A surface crowded with charged side chains is a chemical puzzle for a binder, because each charge is already well served by water and any contact must repay the cost of displacing it. The surface here belongs to PanM, the aspartate 1-decarboxylase autocleavage activator from Motilimonas.

Target sequence: MRLSCFQANQIEPQLLIDLTKIYNISLVQAQDLVEDANQALFVAMFNDRHIAACKIKKSGATAQLVDFTVRDLTRRRGVGKFLLSQLEQTLAAEGIRQVELTDPNQASIAAFAAAMGYTFDQHVWTKAL

Starting minibinder, 72 residues: HMTEKEKILLDHLEKAINFEGFVGSKELKEELFDALYDVNSEYANQYLDASDDEEEMKDAIPSIYEEFKASQ

Computed backbone of the complex, before any changes:
């Protein structure tokens, strides 16, 4: 299995194609995610296709994970677990001390967040790194 | 001289082509992806690229099937 995860530093052609399938996002919006120092884009890649992504907004030592998304066909491969674990390691290495996991359908992420060691804090799932 | 993974893939491709309810089954679509990936990542990429559009999927699956059969 050739699953890899990394922070995207530029929007290459294949990444843009895959991001429009994941998020329905424009090139300008995608470029903003990777060019803003307070934002980041993490992706999971199978061979030469991006099959999951997560937007990150940073504020001090806290990172907010926004629109954590795994393409439906690939959900049986443990891609979400792998992506979240890898981005947490990267963020911790950058000095992030707390992660907030948000999702427009927060009920749909509850079992996943709990399994990954997040706890519900007020209105958001959080984890100390 | 098919491998076990190739036999499983053939089964899933035939289901996808012959079963009218395939496009409505999340489970069957995910199982086909796994079977494709286990045999040839290029088949899995072609299927994944078509997966957001029912008409593209209906075209891609028979194309992959014919390509796979020709490779046997």
């Amino acid at each position: 299995m050739r699953l890899s995860c990394f922070q995207a530093n530029q929007i290459e052609p294949q990444l843009l194609i895959d991001l429009t399938k994941i998020y329905n996002i424009s090139l300008v919006q995608a470029q903003d995610l990777v060019e803003d120092a307070n934002q980041a884009l993490f992706v999971a890649m199978f061979n030469d296709r991006h099959i999951a992504a997560c937007k990150i907004k940073k504020s001090g030592a806290t990172a907010q994970l926004v629109d954590f998304t795994v393409r439906d066909l690939t959900r049986r491969r443990g891609v979400g677990k792998f992506l979240l674990s890898q981005l947490e390691q990267t963020l911790a290495a950058e000095g992030i001390r707390q992660v907030e996991l948000t999702d427009p359908n927060q009920a749909s992420i509850a079992a996943f967040a709990a399994a990954m060691g997040y706890t519900f804090d007020q209105h958001v799932w959080t984890k100390a790194l | 001289h098919m491998t076990e993974k190739e036999k499983i893939l053939l089964d899933h491709l035939e289901k996808a082509i012959n079963f009218e309810g395939f496009v409505g089954s999340k489970e069957l679509k995910e199982e086909l992806f796994d079977a494709l990936y286990d045999v040839n990542s290029e088949y899995a990429n072609q299927y994944l690229d078509a997966s957001d559009d029912e008409e593209e999927m209906k075209d891609a699956i028979p194309s992959i099937y014919e390509e796979f059969k020709a490779s046997q």

All structures and effects on binding are computed, not measured. Each variant makes replacements in the best design so far and is compared with it.

## Variant 1

Should Glu31Asp + Tyr47Phe be adopted, the target is predicted to be held about equally tightly. These replacements shorten an acid in binder helix 2 and remove a hydroxyl in helix 3. Neither this variant nor the start docks convincingly, so there are no contacts to interpret. We keep the start.

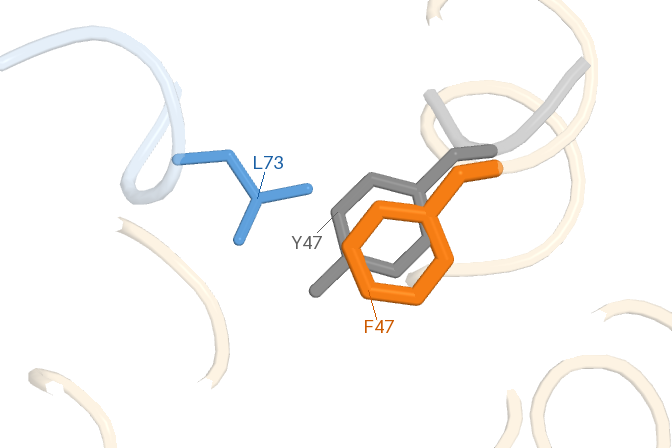
Tyr47Phe near target Leu73, with the old side chain gray, the new one orange and the target blue. These views use one predicted model apiece and draw its polar contacts as dashes; a bond that most other predictions lack is treated as absent in the text.

## Variant 2

The binder with Asp34Ser + Ser51Glu is predicted to outbind the start. A defined complex now appears. Ser34, in binder helix 2, hydrogen-bonds to target Arg77. Glu51, in a binder loop, forms a salt bridge with target Arg71, rests on Leu73 and hydrogen-bonds to the backbone of Asp72 and Leu73, despite Asp72's like charge. Either replacement could be responsible, and both are carried forward.

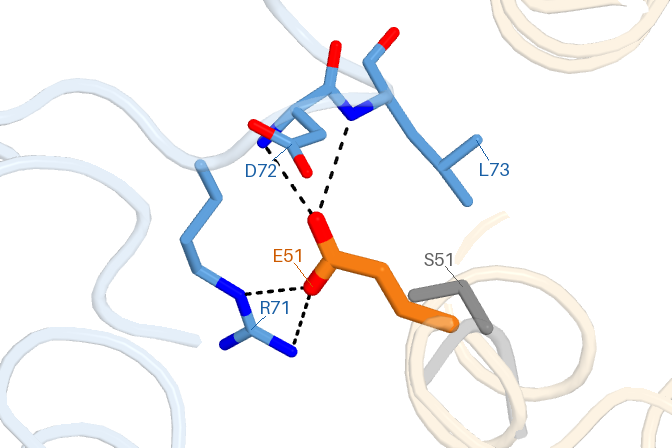
Ser51Glu beside target Arg71, Asp72 and Leu73.

## Variant 3

If Asp49Trp is introduced, the computed verdict is severe impairment. Asp49, in binder helix 3, pairs with target Arg49 and has a backbone hydrogen bond with target Lys21. With tryptophan, no reliable complex emerges, plausibly because a bulky neutral ring cannot replace the ion pair.

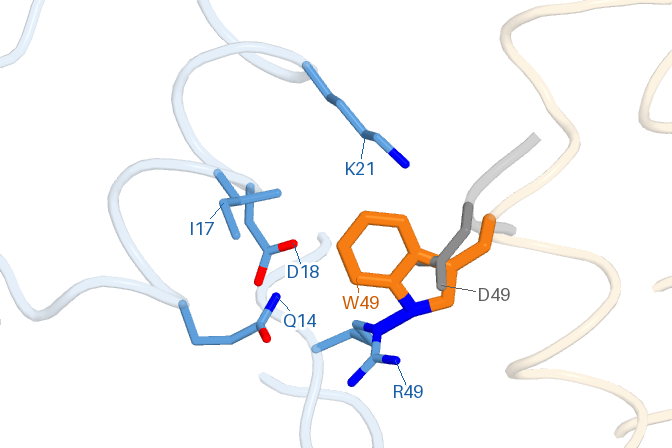
Asp49Trp among target Gln14, Ile17, Asp18, Lys21 and Arg49.

## Variant 4

The Ser41Val + Asn45Tyr variant's predicted affinity sinks far below that of the best design so far. In binder helix 3, Ser41 touches target Met1, while Asn45 hydrogen-bonds to target Asp48 and lies against Arg49. Enlarging both leaves the docking uncertain, and we cannot apportion the blame.

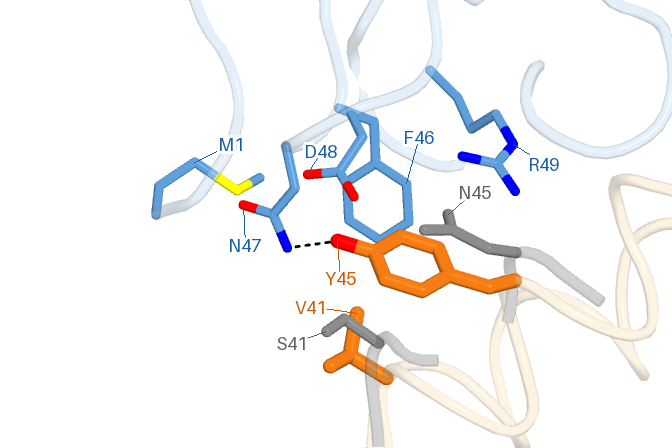
Ser41Val + Asn45Tyr with target Met1, Phe46, Asn47, Asp48 and Arg49.

## Variant 5

With Glu30Gln + Leu48Ala, we expect the target to be held far more weakly. Binder Glu30, in helix 2, touches target Leu73. Binder Leu48, in helix 3, nestles against target Arg49, Arg71 and Leu73. The variant has no dependable placement. Arginine stems offer nonpolar surface that alanine may be too short to cover, although Gln30 could also contribute.

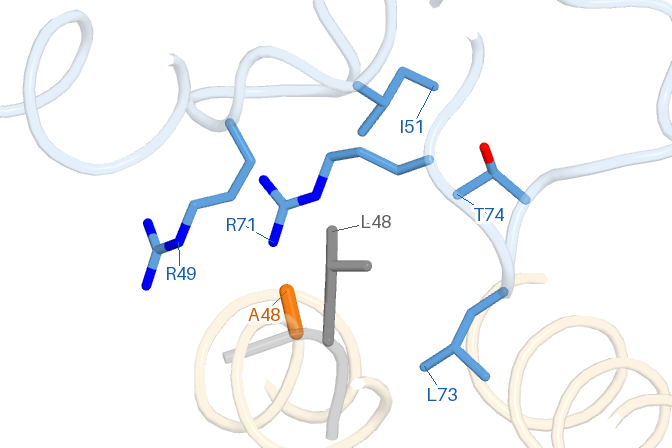
Leu48Ala, laid onto the earlier design's pose, with target Arg49, Ile51, Arg71, Leu73 and Thr74.

## Variant 6

The binder with Glu51Trp greatly underperforms the best design so far in the model. Glutamate offers a charge to target Arg71 and accepts hydrogen bonds from the neighbouring backbone. Tryptophan can do neither and needs more room, which may be why the binder no longer settles into place.

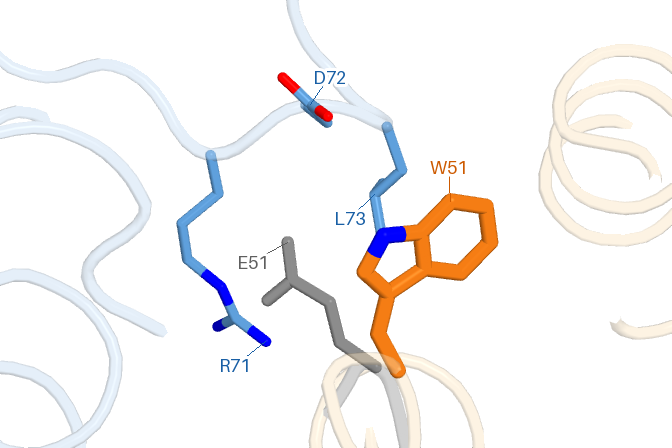
Glu51Trp beside target Arg71, Asp72 and Leu73.

## Variant 7

If Glu27Asp is introduced, the predicted verdict is improvement. Glu27, in binder helix 2, has no lasting target contact, whereas aspartate forms a salt bridge with target Arg76. The charge is unchanged, so the shorter, less flexible side chain presumably presents it better. Asp27 is carried forward.

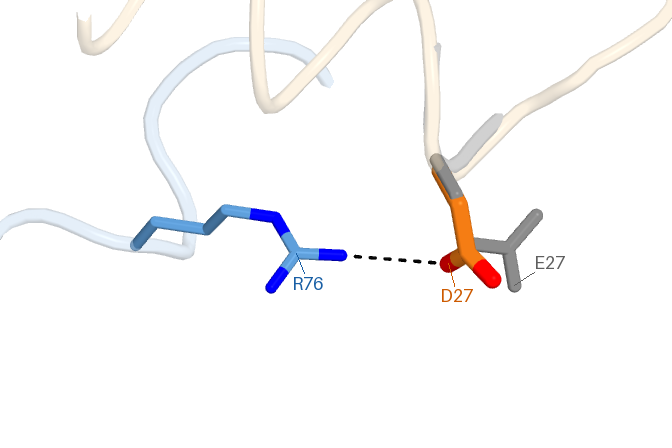
Glu27Asp next to target Arg76.

## Variant 8

The Glu30Asp variant's modelled affinity falls far below that of the best design so far. Binder Glu30 now lies along target Leu73 and Arg76 and pairs with the latter's charge. Aspartate gives no trustworthy complex. The shortening that helps at position 27 may here remove carbon surface needed for packing.

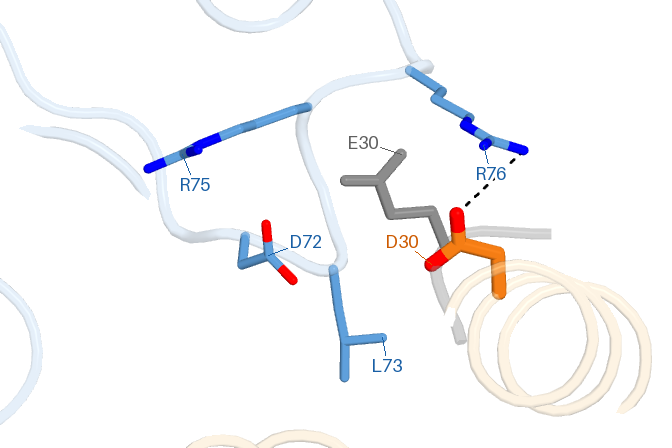
Glu30Asp with target Asp72, Leu73, Arg75 and Arg76.

## Variant 9

Should Glu31Trp + Asp52Gln be adopted, the predicted hold on the target is much weaker. Binder Glu31 leans on target Arg76, and binder loop residue Asp52 forms a salt bridge with target Lys21. Without them the docking is unresolved. Removing two acids beside a basic surface is a plausible cause, as is the added bulk.

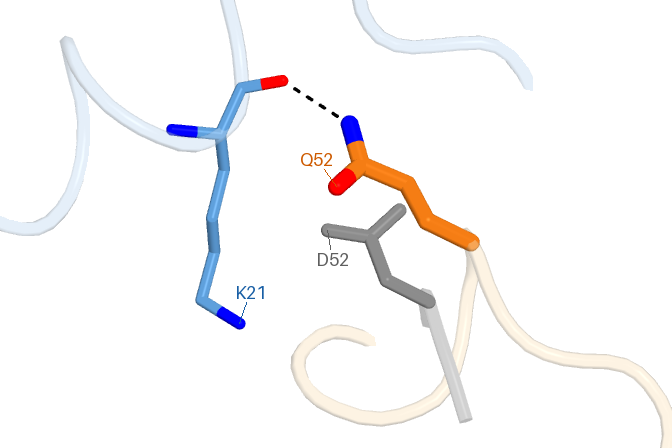
Asp52Gln next to target Lys21.

## Variant 10

The binder with Glu51Ser is expected to underperform the best design so far. Serine still touches target Leu73 but loses the Arg71 salt bridge and the backbone hydrogen bonds. New packing of binder Asp52 against target Lys21 does not compensate. This reversal isolates part of variant 2 and indicates that Glu51 itself contributes.

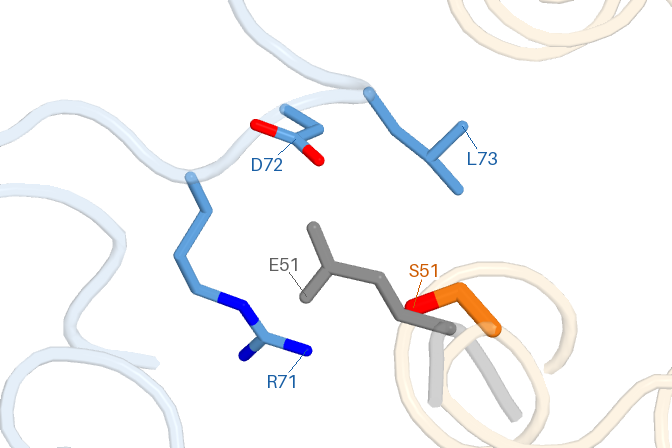
Glu51Ser beside target Arg71, Asp72 and Leu73.

## Variant 11

If Glu30Ile is introduced, computed binding improves. Isoleucine gives up the salt bridge to target Arg76, but keeps the packing against Leu73 and Arg76 and extends it to Arg75. A close approach between binder Lys26 and target Arg75, both positive, also disappears. Together with variant 8, this suggests that position 30 values nonpolar contact above charge. Ile30 is kept.

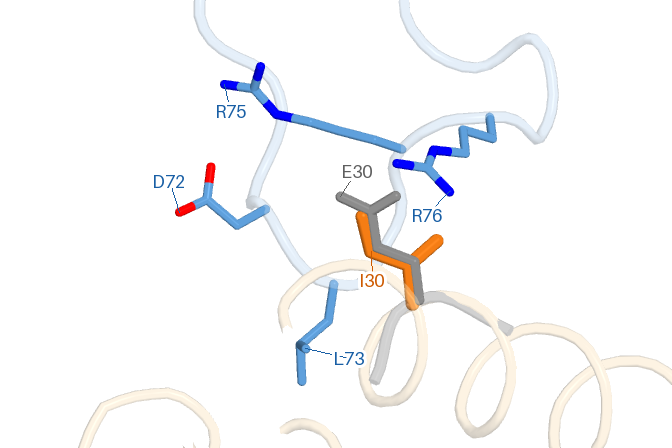
Glu30Ile with target Asp72, Leu73, Arg75 and Arg76.

## Variant 12

The Lys29Ser + Glu51Asp variant's predicted affinity drops far below that of the best design so far. Binder Lys29, in helix 2, only grazes target Leu73, while binder Glu51 pairs with target Arg71 and rests on Leu73. The variant cannot be placed with confidence. The shorter acid may fit less well, but its effect is not separable from that of Ser29.

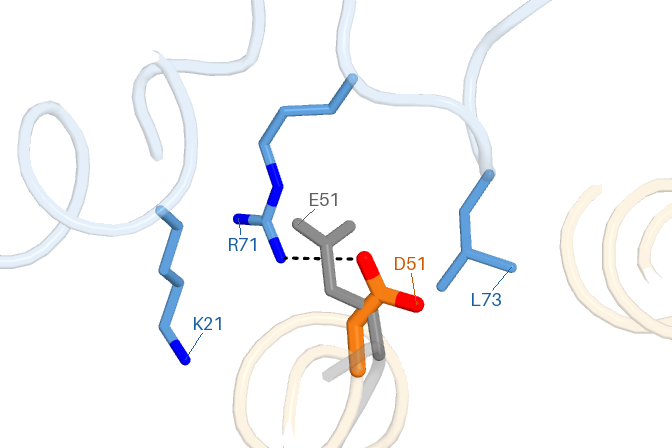
Glu51Asp with target Lys21, Arg71 and Leu73.

## Variant 13

Should Tyr37Ala be adopted, the target is predicted to be held more tightly. Tyr37, in binder helix 2, contacts target Phe46 and Arg77. Alanine retains only Phe46, while binder Phe33 gains contact with target Met1. Removing the ring may let the helix seat more closely. Ala37 is carried forward.

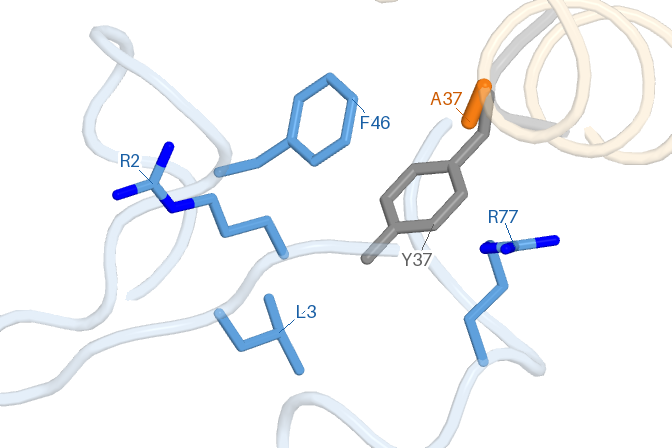
Tyr37Ala among target Arg2, Leu3, Phe46 and Arg77.

## Variant 14

The binder with Asp38Tyr + Asn45Leu is computed to fall far short of the best design so far. Binder Asp38, in helix 2, forms a salt bridge with target Arg77, and binder Asn45 touches target Arg49. No clear binding mode survives the replacements. The lost ion pair is a reasonable suspect, though neither change is tested alone.

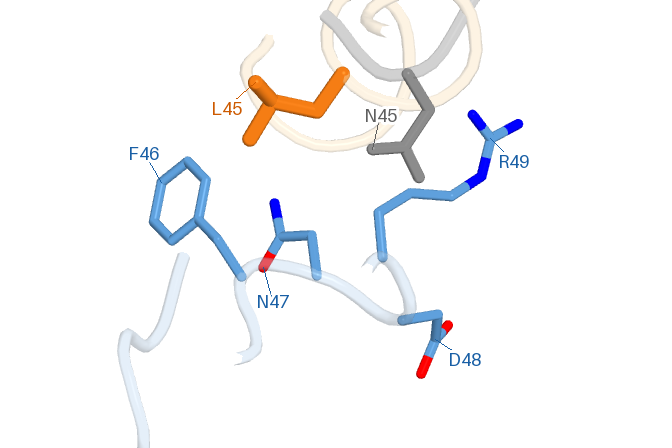
Asn45Leu with target Phe46, Asn47, Asp48 and Arg49.

## Variant 15

If Phe33Asp + Glu51Asp is introduced, the modelled verdict is heavy impairment. Phe33, in binder helix 2, contacts target Met1, Phe46, Leu73, Thr74 and Arg77. Aspartate there gains a salt bridge to Arg77 but loses Met1 and Phe46. Target Arg76 also switches partners, from binder Asp27 to Glu31. Since binder Asp51 keeps glutamate's contacts, lost aromatic packing seems the likelier cause, though Asp51 also features in variant 12.

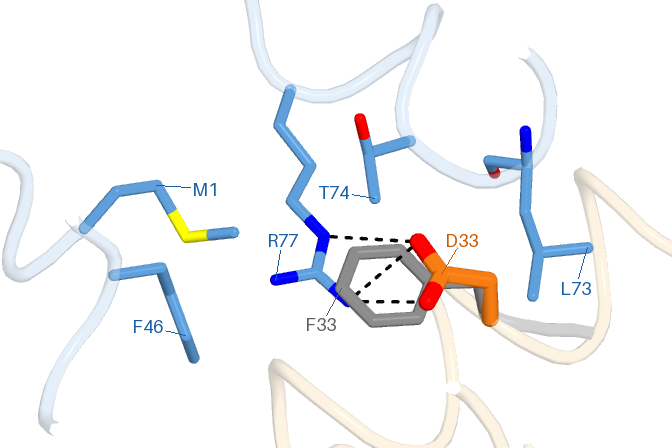
Phe33Asp among target Met1, Phe46, Leu73, Thr74 and Arg77.

## Variant 16

The Asn45Arg + Pro62Glu variant's predicted affinity rises above that of the best design so far. Binder Arg45 keeps asparagine's contact with target Arg49, despite their like charges, and adds packing against Asn47 and a salt bridge with Asp48. Elsewhere, binder Ala37 leaves target Phe46, and binder Asp49 loses its hydrogen bond with target Lys21. Position 62, in binder helix 4, has no lasting target contact before or after. The contacts point to Arg45 without proving it, and both replacements are kept.

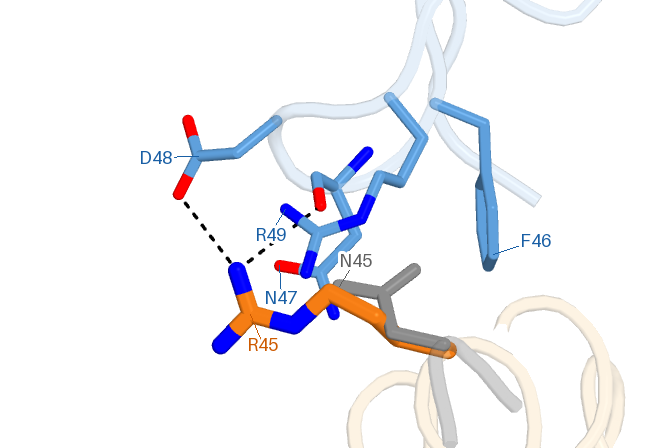
Asn45Arg with target Phe46, Asn47, Asp48 and Arg49.

## Variant 17

With Ser34Asp + Arg45Asp, the target is expected to be held far more weakly. Binder position 34 trades its hydrogen bonds and packing with target Arg77 for a salt bridge. Binder Asp45 hydrogen-bonds to target Asn47 but sets a negative charge beside Asp48. Binder Ile30 and Phe33 also lose touch with target Arg75 and Met1, respectively. Repulsion and looser packing may both contribute.

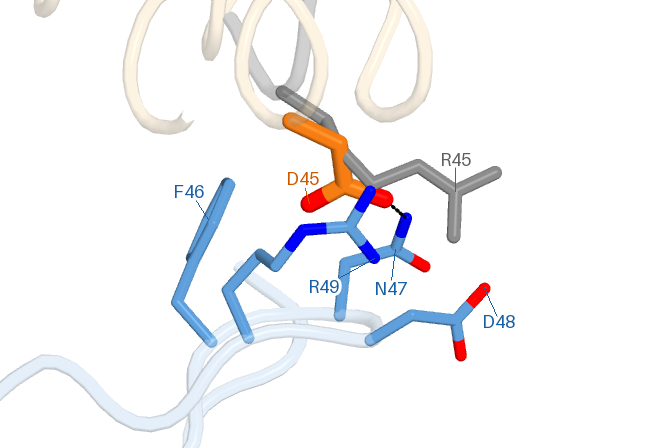
Arg45Asp with target Phe46, Asn47, Asp48 and Arg49.

## Variant 18

The binder with Phe33Arg + Glu51Tyr is predicted to underperform the best design so far by a wide margin. One replacement exchanges the broadly packed ring for a positive charge near target Arg77, and the other removes the acid paired with target Arg71. Either could explain why no credible complex remains.

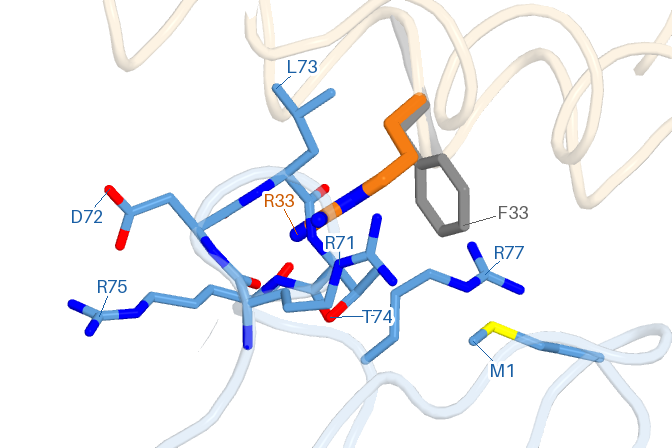
Phe33Arg, laid onto the earlier design's pose, with target residues including Met1, Leu73, Thr74 and Arg77.

## What this target wants

The best design overall is variant 16, predicted to bind far better than the start and with a confidently modelled interface. It carries Glu27Asp + Glu30Ile + Asp34Ser + Tyr37Ala + Asn45Arg + Ser51Glu + Pro62Glu.

Final sequence: HMTEKEKILLDHLEKAINFEGFVGSKDLKIELFSALADVNSEYARQYLDAEDDEEEMKDAIESIYEEFKASQ

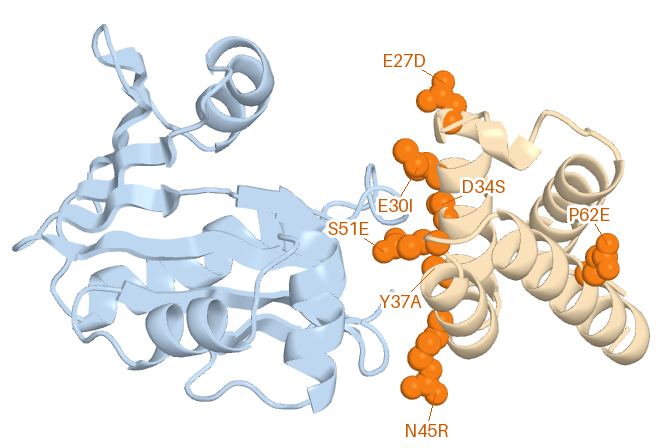
The final complex, with the target pale blue, the binder pale orange and side chains that differ from the start as orange spheres.

The predictions favor a nonpolar centre surrounded by matched charges. Binder Ile30, Phe33, Tyr47 and Leu48 gather around target Leu73, with Phe33 extending to target Met1 and Phe46. Around them, binder Asp27, Asp38, Asp49, Glu51 and Asp52 pair with target Arg76, Arg77, Arg49, Arg71 and Lys21, respectively, while binder Arg45 answers target Asp48. The favored design also has small side chains close to the target: Ser34 and Ser41 hydrogen-bond to target Arg77 and Asn47, and alanine is preferred to tyrosine at binder position 37.

The predictions disfavor tryptophan at binder positions 49 and 51, serine at 51 and aspartate at 30. Paired replacements warn, less directly, against charging Phe33, trimming Leu48, neutralizing Asp38 or Asp52, and putting an acid at 45. Even on this arginine-rich surface, a salt bridge appears to be a poor trade when it costs nonpolar packing.